# Antibody Fv variants against 5-carboxymethyl-2-hydroxymuconate Delta-isomerase (Rickettsiales)

Target, 5-carboxymethyl-2-hydroxymuconate Delta-isomerase: MPHAVIEYTTNVNYPTEFAKITQIVHNVMIQSKLFSVKDIKTRSHKIDDFLLGEKGRQGSFVHVTIYLLEGRTILQKQTLSETLLEALQAPLINVDQLTINIQEIVKDTYRKHVRS

Starting Fv, with residues numbered sequentially along each chain: VH: QVQLVQSGAEVKKPGSSVKVSCKASGGTFDWSNGGWVRQAPGQGLEWVGSVQDYLDTANYARKFQGRVTITADKSSNIAYMELTSLRFEDTAVYYCARAGEIEADEDGQGFIYGLGVWGQGTTVTVSS VL: QSALTQPPSASGSPGQSVTISCTGTYNDDRYMDAISWYQQHAGKVPKLMIFEATKRPSGVPDRFSGSKSGNTASLTVSGLQAEDEADYYCSSARNFFKYVVFGGGTKLTVL

In silico complex, binder last:
Amino acid sequence: MPHAVIEYTTNVNYPTEFAKITQIVHNVMIQSKLFSVKDIKTRSHKIDDFLLGEKGRQGSFVHVTIYLLEGRTILQKQTLSETLLEALQAPLINVDQLTINIQEIVKDTYRKHVRS
Amino acid sequence: QVQLVQSGAEVKKPGSSVKVSCKASGGTFDWSNGGWVRQAPGQGLEWVGSVQDYLDTANYARKFQGRVTITADKSSNIAYMELTSLRFEDTAVYYCARAGEIEADEDGQGFIYGLGVWGQGTTVTVSS
Amino acid sequence: QSALTQPPSASGSPGQSVTISCTGTYNDDRYMDAISWYQQHAGKVPKLMIFEATKRPSGVPDRFSGSKSGNTASLTVSGLQAEDEADYYCSSARNFFKYVVFGGGTKLTVL
Repeated sequence: MPHAVIEYTTNVNYPTEFAKITQIVHNVMIQSKLFSVKDIKTRSHKIDDFLLGEKGRQGSFVHVTIYLLEGRTILQKQTLSETLLEALQAPLINVDQLTINIQEIVKDTYRKHVRS
Repeated sequence: QVQLVQSGAEVKKPGSSVKVSCKASGGTFDWSNGGWVRQAPGQGLEWVGSVQDYLDTANYARKFQGRVTITADKSSNIAYMELTSLRFEDTAVYYCARAGEIEADEDGQGFIYGLGVWGQGTTVTVSS
Repeated sequence: QSALTQPPSASGSPGQSVTISCTGTYNDDRYMDAISWYQQHAGKVPKLMIFEATKRPSGVPDRFSGSKSGNTASLTVSGLQAEDEADYYCSSARNFFKYVVFGGGTKLTVL
């Protein structure tokens, strides 16, 4: 752990390649010092079938979910989500809604294998 | 333990520039988890700014915008603060400082939201 | 930049308790959870005494304690000793040190 997952709608002219958005999220995860850098997994998913409220398919959004093990403090999680939101404002200027969620996972049920 | 060692005292004339160095040793150096603090004689502590790696941009306190440049050389573990157009009121001790680190757990390290590691300070005197 | 307001001075006799306040703006009391306190003796570098409003770094005596209520953080020094005479600064740091503010400082005198 952790996993950073980015979901983005396809109806936006993004001012930069989306790979750069993914890299920004990854860099914020590194800077947080909450994780071993080797374990940070950051990815994005293009969403072709979406609706946003009354705008429907004319609305746009980007949603970032950070999955992390339990045990971080509320301040650490708040700082991470606030920093992600700020870092993504400019590169996602054309998106109607940008949202960040921090999702804790239970340590006792998480398993990891690293190839030697 | 991370240690921060700063360059020596400087005497400068008004209108000139100064560049203070801060060398890190004994651990990982993170340019974005700390920055520069100054203290004029008889005055309080004042934030100058830091470099932010995740946007590749610097962040300076508003008072110093346009006069300060903070950089780092990752290969040498040295950070620099350059202040230009020096004024008499820029006479101060300039500190580099960074966050302390929380002891590592299985998933990684955290850091302390506080400046736990300080350089010894560099006295900059601006006089004619 | 957000202001942090401290009293300019405080005093107490040996063995007493002294509390130093740090008040932020009314619009954002969440930043008081990230308050740090620094002790600075004359001619010395600042030392981190409290972080995250209430936590002590290793090696800081437990007679130094931090608290917060609403938009005010407090540093309490109990069992006051002569070596506690110093300047004390509160500070707020946010977004991995992108935004940092210091209070004006409080000179603590031990009578």

Every structure and every outcome on this page was computed, with effects judged from the predicted binding interface; nothing here was measured.

## 1. VH Y54->W

The first variant took the starting design as the template and carried the mutation Y54->W in CDR-H2 of VH. Predicted affinity decreased, so the template was unchanged. Y54 had packed against target residues N27, V28, Q31, T83 and A87. The model could not place W54 reliably, and since both side chains are large and aromatic, the contacts did not explain the loss.

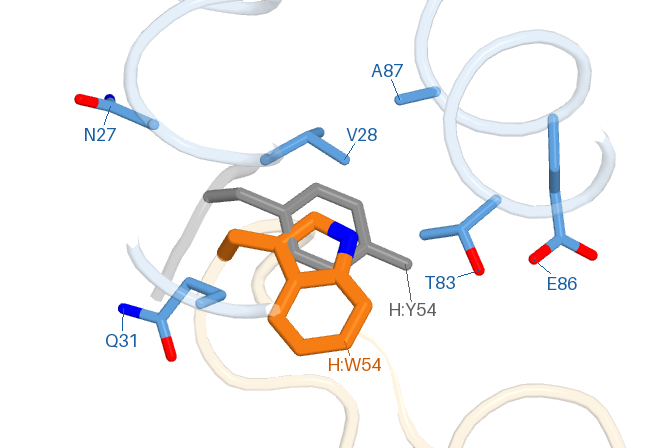
Close-up of VH Y54->W, with the old side chain in gray, the new one in orange and target residues N27, V28, Q31, T83, E86 and A87 in blue. The close-ups each come from a single predicted structure, whose polar contacts are dashed; the text counts only contacts that most of the models share.

## 2. VH L55->A

This variant carried L55->A, also in CDR-H2 of VH. It came out behind in the prediction, and the template stayed in place. L55 had packed on target I24, a nonpolar partner. No dependable position emerged for A55, but alanine is much smaller, so it probably covered less of that greasy surface.

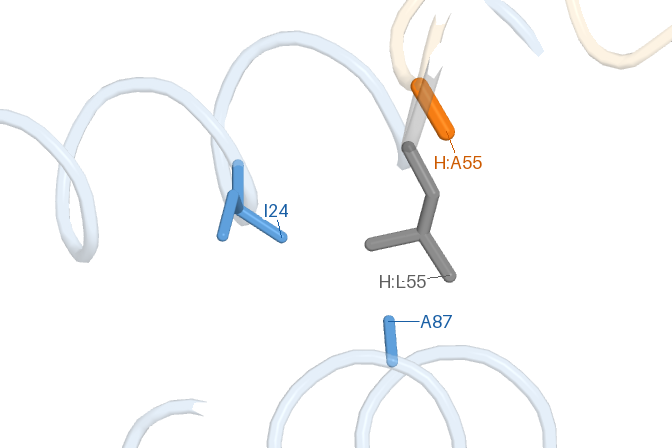
Close-up of VH L55->A, laid onto the template's pose, with target residues I24 and A87.

## 3. VH D53->P

The next CDR-H2 mutation in VH was D53->P. The variant was predicted to improve binding and became the new template. D53 had held no steady contact with the target, while P53 only grazed target Q31. The larger changes were nearby: N33 now packed on target K33, Q52 on Q31 and Y54 on I30, while S32 lost its packing on Q31 and Y54 left V28 and T83. D53's charge had no partner on the target, so giving it up was probably cheap.

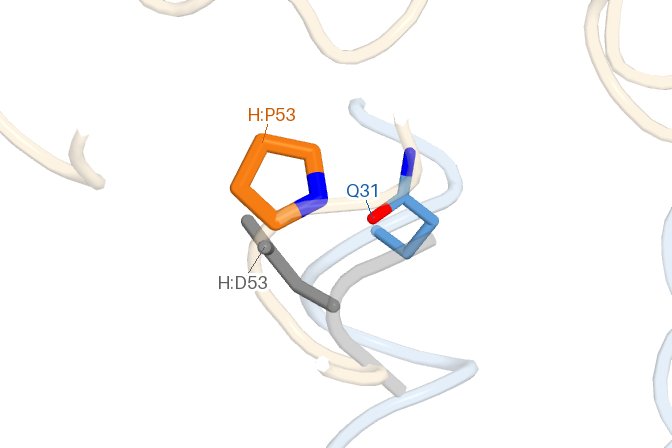
Close-up of VH D53->P, with target residue Q31.

## 4. VH A104->W

Here A104->W was made in CDR-H3 of VH. A large predicted loss followed, and the mutation was not carried forward. A104 had made no steady contact with the target, so no existing interaction was there to be broken. W104 could not be positioned with confidence; the likeliest reason for the loss is sheer bulk, as tryptophan is far larger than alanine.

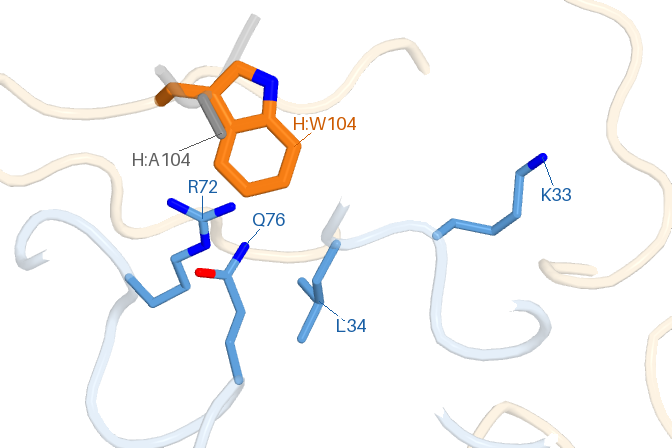
Close-up of VH A104->W, laid onto the template's pose, with target residues K33, L34, R72 and Q76.

## 5. VH L55->P

Position 55 of VH, in CDR-H2, was mutated again, this time L55->P. The variant was expected to be a much weaker binder, and the template was kept. In this template L55 packed on target N27 and V28. The pose of P55 was too uncertain to read, but proline has a smaller side chain than leucine and may have filled the contact less well.

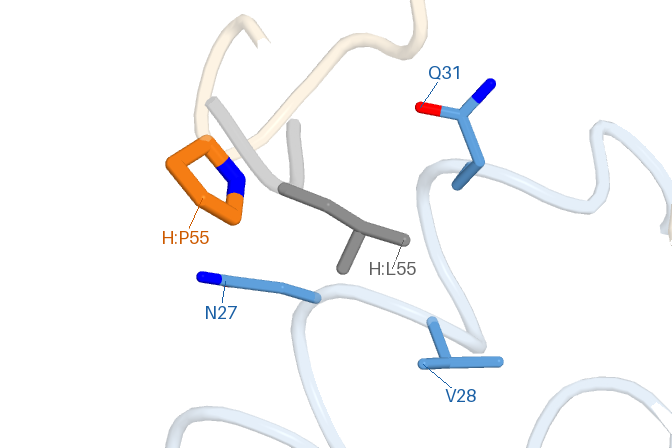
Close-up of VH L55->P, laid onto the template's pose, with target residues N27, V28 and Q31.

## 6. VL F96->L

The first light-chain mutation was F96->L in CDR-L3 of VL. It was predicted to impair binding, and F96 was retained. The phenylalanine had packed against target S32, T79, L80 and T83. L96 had no trustworthy pose. Leucine is also nonpolar, so the missing aromatic ring is the more likely cause.

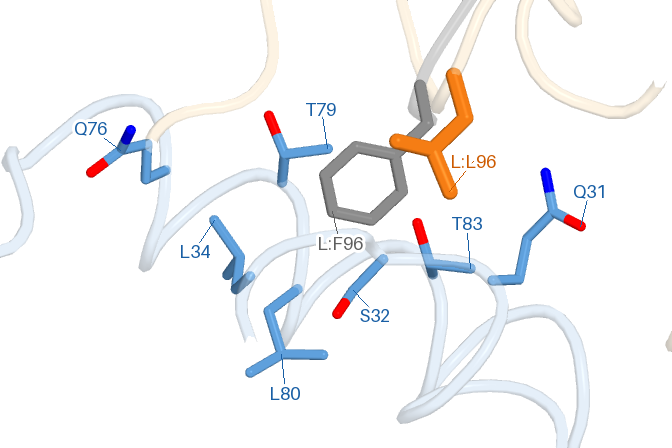
Close-up of VL F96->L, with target residues Q31, S32, L34, Q76, T79, L80 and T83.

## 7. VH Y54->W, Q109->P and Y113->L

This variant combined three VH mutations: Y54->W in CDR-H2, with Q109->P and Y113->L in CDR-H3. Together they came out ahead in the prediction, and all three entered the template. Y54 had made a backbone H-bond to target N27 and packed on I30 and Q31. W54 kept these contacts, added a backbone H-bond to Q31 and also packed on N27. P109 still only brushed K33 and L34, no longer reaching F35, and L113 kept L75 but lost T79. Elsewhere, S32 of VH packed on Q31 and F96 of VL on L34. Tryptophan's larger aromatic surface fits the wider packing at 54, yet Y54->W alone had lost ground on the starting design, so the gain cannot be assigned to any one mutation.

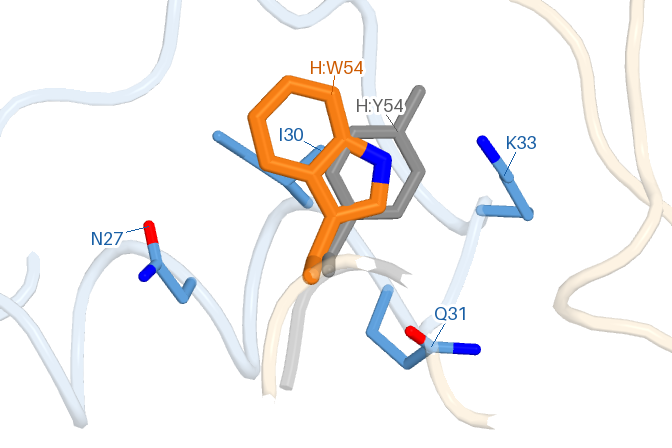
Close-up of VH Y54->W, with target residues N27, I30, Q31 and K33.

## 8. VH S32->D, VH L55->I and VL Y99->W

Three sites changed at once: S32->D in CDR-H1 and L55->I in CDR-H2 of VH, and Y99->W in CDR-L3 of VL. Predicted affinity decreased sharply, and none of the three was kept. S32 had made backbone and side-chain H-bonds to target Q31 and packed on Q31 and K33; L55 had packed on N27 and V28; Y99 had packed on E86 and H-bonded to it. None of the new side chains was placed reliably. A negative charge near K33 might have been expected to suit, so the contacts do not explain the loss or show which mutation caused it.

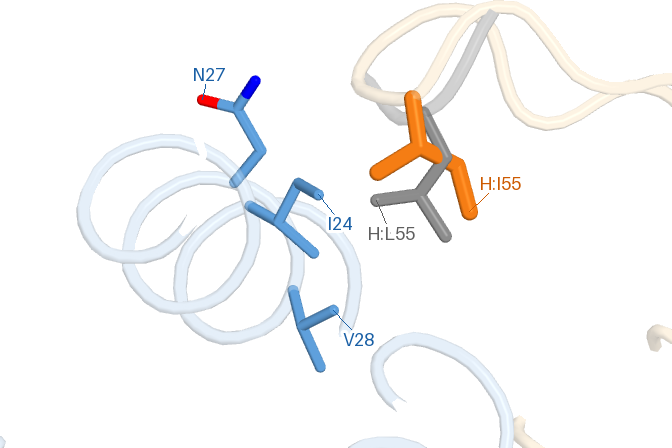
Close-up of VH L55->I, laid onto the template's pose, with target residues I24, N27 and V28.

## 9. VH D30->T, G108->Q and F111->L

This VH variant carried D30->T in CDR-H1 with G108->Q and F111->L in CDR-H3. It was expected to be a stronger binder and became the template. D30 had lightly touched target K33, whereas T30 H-bonded to it through both backbone and side chain. G108 had skimmed S36 and R72; Q108 packed on R72 and H-bonded to it. F111 had packed on K33, while L111 packed on L34 and made a backbone H-bond to Q76. There were costs: S32 exchanged its backbone H-bond to Q31 for a side-chain one to that residue's backbone and lost its packing there, and D107 left M1. Glutamine's polar side chain, absent in glycine, may have helped at R72, but the three effects were not separated.

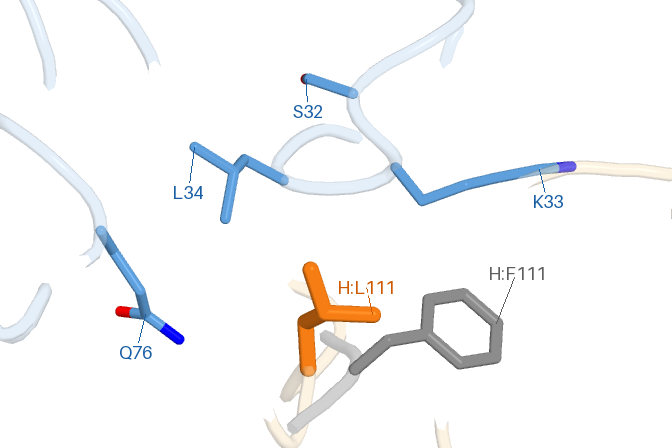
Close-up of VH F111->L, with target residues S32, K33, L34 and Q76.

## 10. VH D105->N, VL F96->G and VL Y99->R

The mutations here were D105->N in CDR-H3 of VH, and F96->G and Y99->R in CDR-L3 of VL. The result was a large predicted loss, and the template stood. D105 had only skirted target K107. F96 had packed on S32, L34, T79, L80 and T83, and Y99 had packed on E86 and H-bonded to it. No new residue had a clear pose. Glycine removes the whole aromatic side chain at 96, a plausible contributor, though the variant does not isolate it.

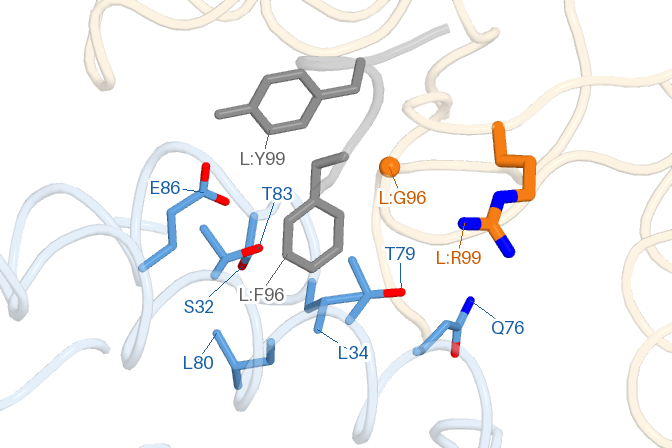
Close-up of VL F96->G and Y99->R, with target residues S32, L34, Q76, T79, L80, T83 and E86.

## 11. VH P109->I, VL E52->F and VL K98->T

This variant joined P109->I in CDR-H3 of VH to E52->F in CDR-L2 and K98->T in CDR-L3 of VL. It fell far behind in the prediction, and the template was not updated. P109 had packed on target L34 and F35, E52 on L75, and K98 had formed a salt bridge with E86. The replacements could not be located with confidence. Threonine carries no charge and cannot replace that salt bridge, which may account for part of the loss.

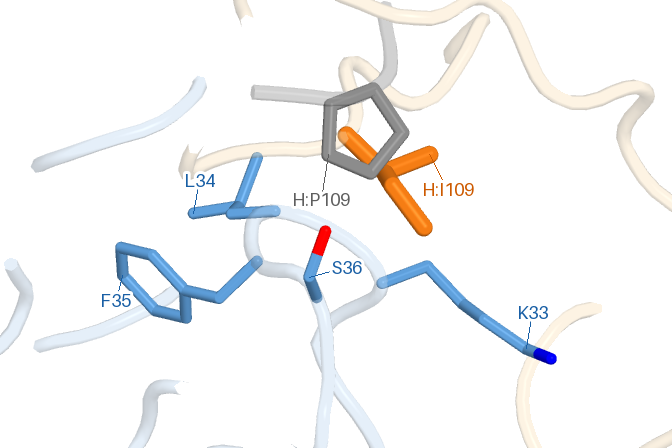
Close-up of VH P109->I, with target residues K33, L34, F35 and S36.

## 12. VH W54->S, VL F96->N and VL Y99->K

W54->S in CDR-H2 of VH was combined with F96->N and Y99->K in CDR-L3 of VL. Binding was predicted to be severely impaired, and the mutations were dropped. W54 had made backbone H-bonds to target N27 and Q31 and packed on N27, I30 and Q31. F96 had packed on S32, L34, T79, L80 and T83, and Y99 had packed on E86 and H-bonded to it. The new poses were unclear, but all three mutations removed aromatic rings, which probably cost packing. Their shares remain unknown.

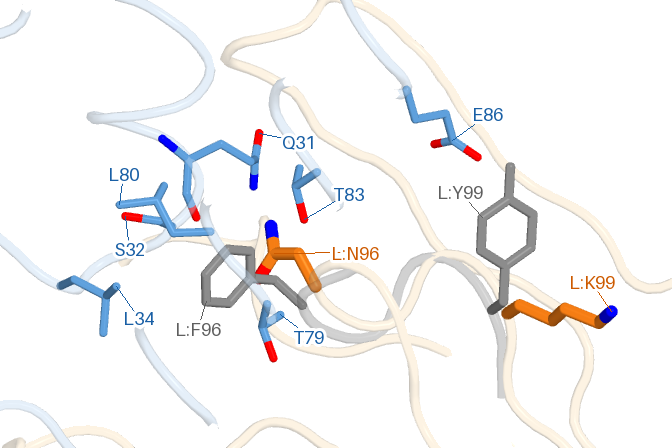
Close-up of VL F96->N and Y99->K, laid onto the template's pose, with target residues Q31, S32, L34, T79, L80, T83 and E86.

## 13. VH L55->M, VL F96->Y and VL Y99->F

These were closer substitutions: L55->M in CDR-H2 of VH, with F96->Y and Y99->F in CDR-L3 of VL. Even so, the variant was expected to be a far weaker binder, and the template held. M55 kept the packing of L55 on target N27 and V28. Y96 packed on Q31, S32, T79 and T83 and H-bonded to the backbone of L80, but lost F96's packing on L34 and L80. F99 still packed on E86 without the H-bond, as phenylalanine has no hydroxyl. In VH, E106 gained a salt bridge with K112 and a backbone H-bond to R72 but sat near the like-charged D39, while T30 and S32 lost side-chain H-bonds to K33 and Q31. The lost H-bonds may have mattered, but no single mutation can be blamed.

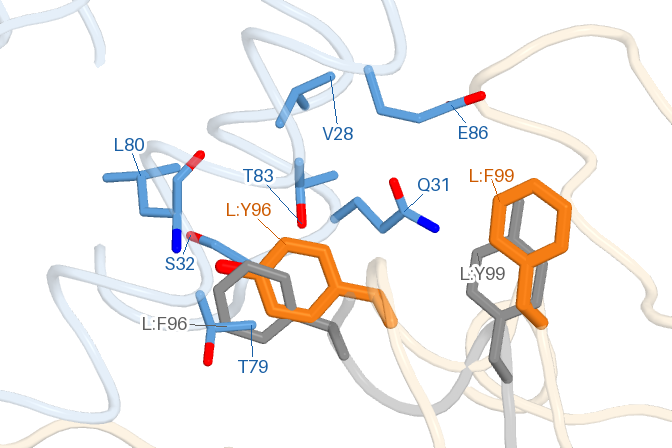
Close-up of VL F96->Y and Y99->F, with target residues V28, Q31, S32, T79, L80, T83 and E86.

## 14. VH A104->L

The last variant carried A104->L in CDR-H3 of VH. It showed a predicted gain and was adopted. A104 had made no steady contact, whereas L104 packed on target R72. Backbone H-bonds also appeared from W31 to Q31 and from P109 to R72, and E52 of VL packed on T73; T30 lost its side-chain H-bond to K33. Leucine's moderate size probably let it use space that alanine left empty.

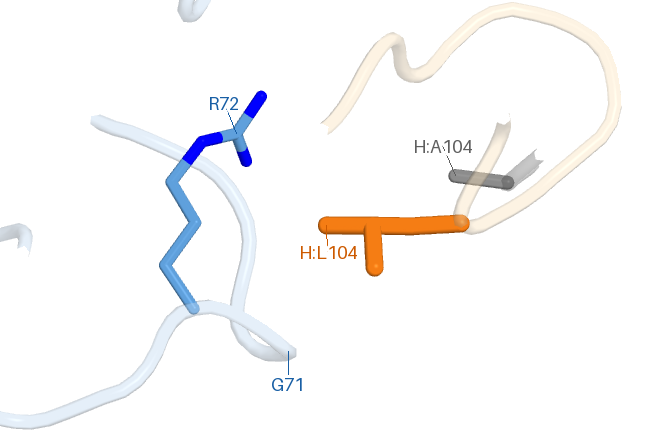
Close-up of VH A104->L, with target residues G71 and R72.

## Final design

The variant from section 14 was the best overall, with predicted affinity far above that of the starting design. All its mutations lay in VH.

Final Fv: VH: QVQLVQSGAEVKKPGSSVKVSCKASGGTFTWSNGGWVRQAPGQGLEWVGSVQPWLDTANYARKFQGRVTITADKSSNIAYMELTSLRFEDTAVYYCARAGEIELDEDQPGLILGLGVWGQGTTVTVSS VL: QSALTQPPSASGSPGQSVTISCTGTYNDDRYMDAISWYQQHAGKVPKLMIFEATKRPSGVPDRFSGSKSGNTASLTVSGLQAEDEADYYCSSARNFFKYVVFGGGTKLTVL

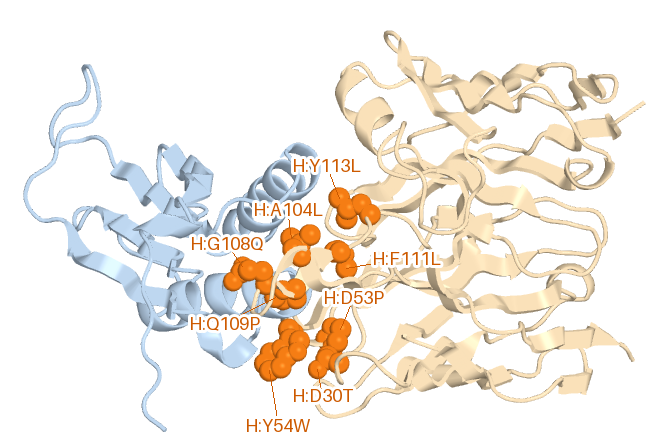
The whole final complex, with the target in pale blue, the binder in pale orange and the side chains that differ from the start as orange spheres.

## What this target wants from a binder

The predictions favored a largely nonpolar contact with polar and charged anchors around it. In CDR-H2, leucine at VH 55 served best against N27 and V28: the smaller alanine and proline each lost alone, while isoleucine and methionine failed only in combinations. Beside it, proline at 53 helped on its own. Tryptophan at 54 suited the final design, though its benefit appeared only alongside other mutations.

In CDR-H3, position 104 favored a medium-sized nonpolar side chain on R72; leucine gained where tryptophan lost heavily. Q108, P109, L111 and L113 belonged to improved combinations, as did T30 in CDR-H1, so their separate worth is unproven.

In VL, F96 filled a pocket formed by S32, L34, T79, L80 and T83. Leucine there lost alone, and glycine, asparagine and tyrosine all sat in losing combinations, so phenylalanine is the safest choice. Y99 and K98 both engaged E86, through an H-bond with packing and through a salt bridge. Keeping them is the cautious course, although no mutation at either was tested alone. The predictions advise most clearly against shrinking VH L55, removing the ring at VL F96 or placing a very bulky residue at VH 104.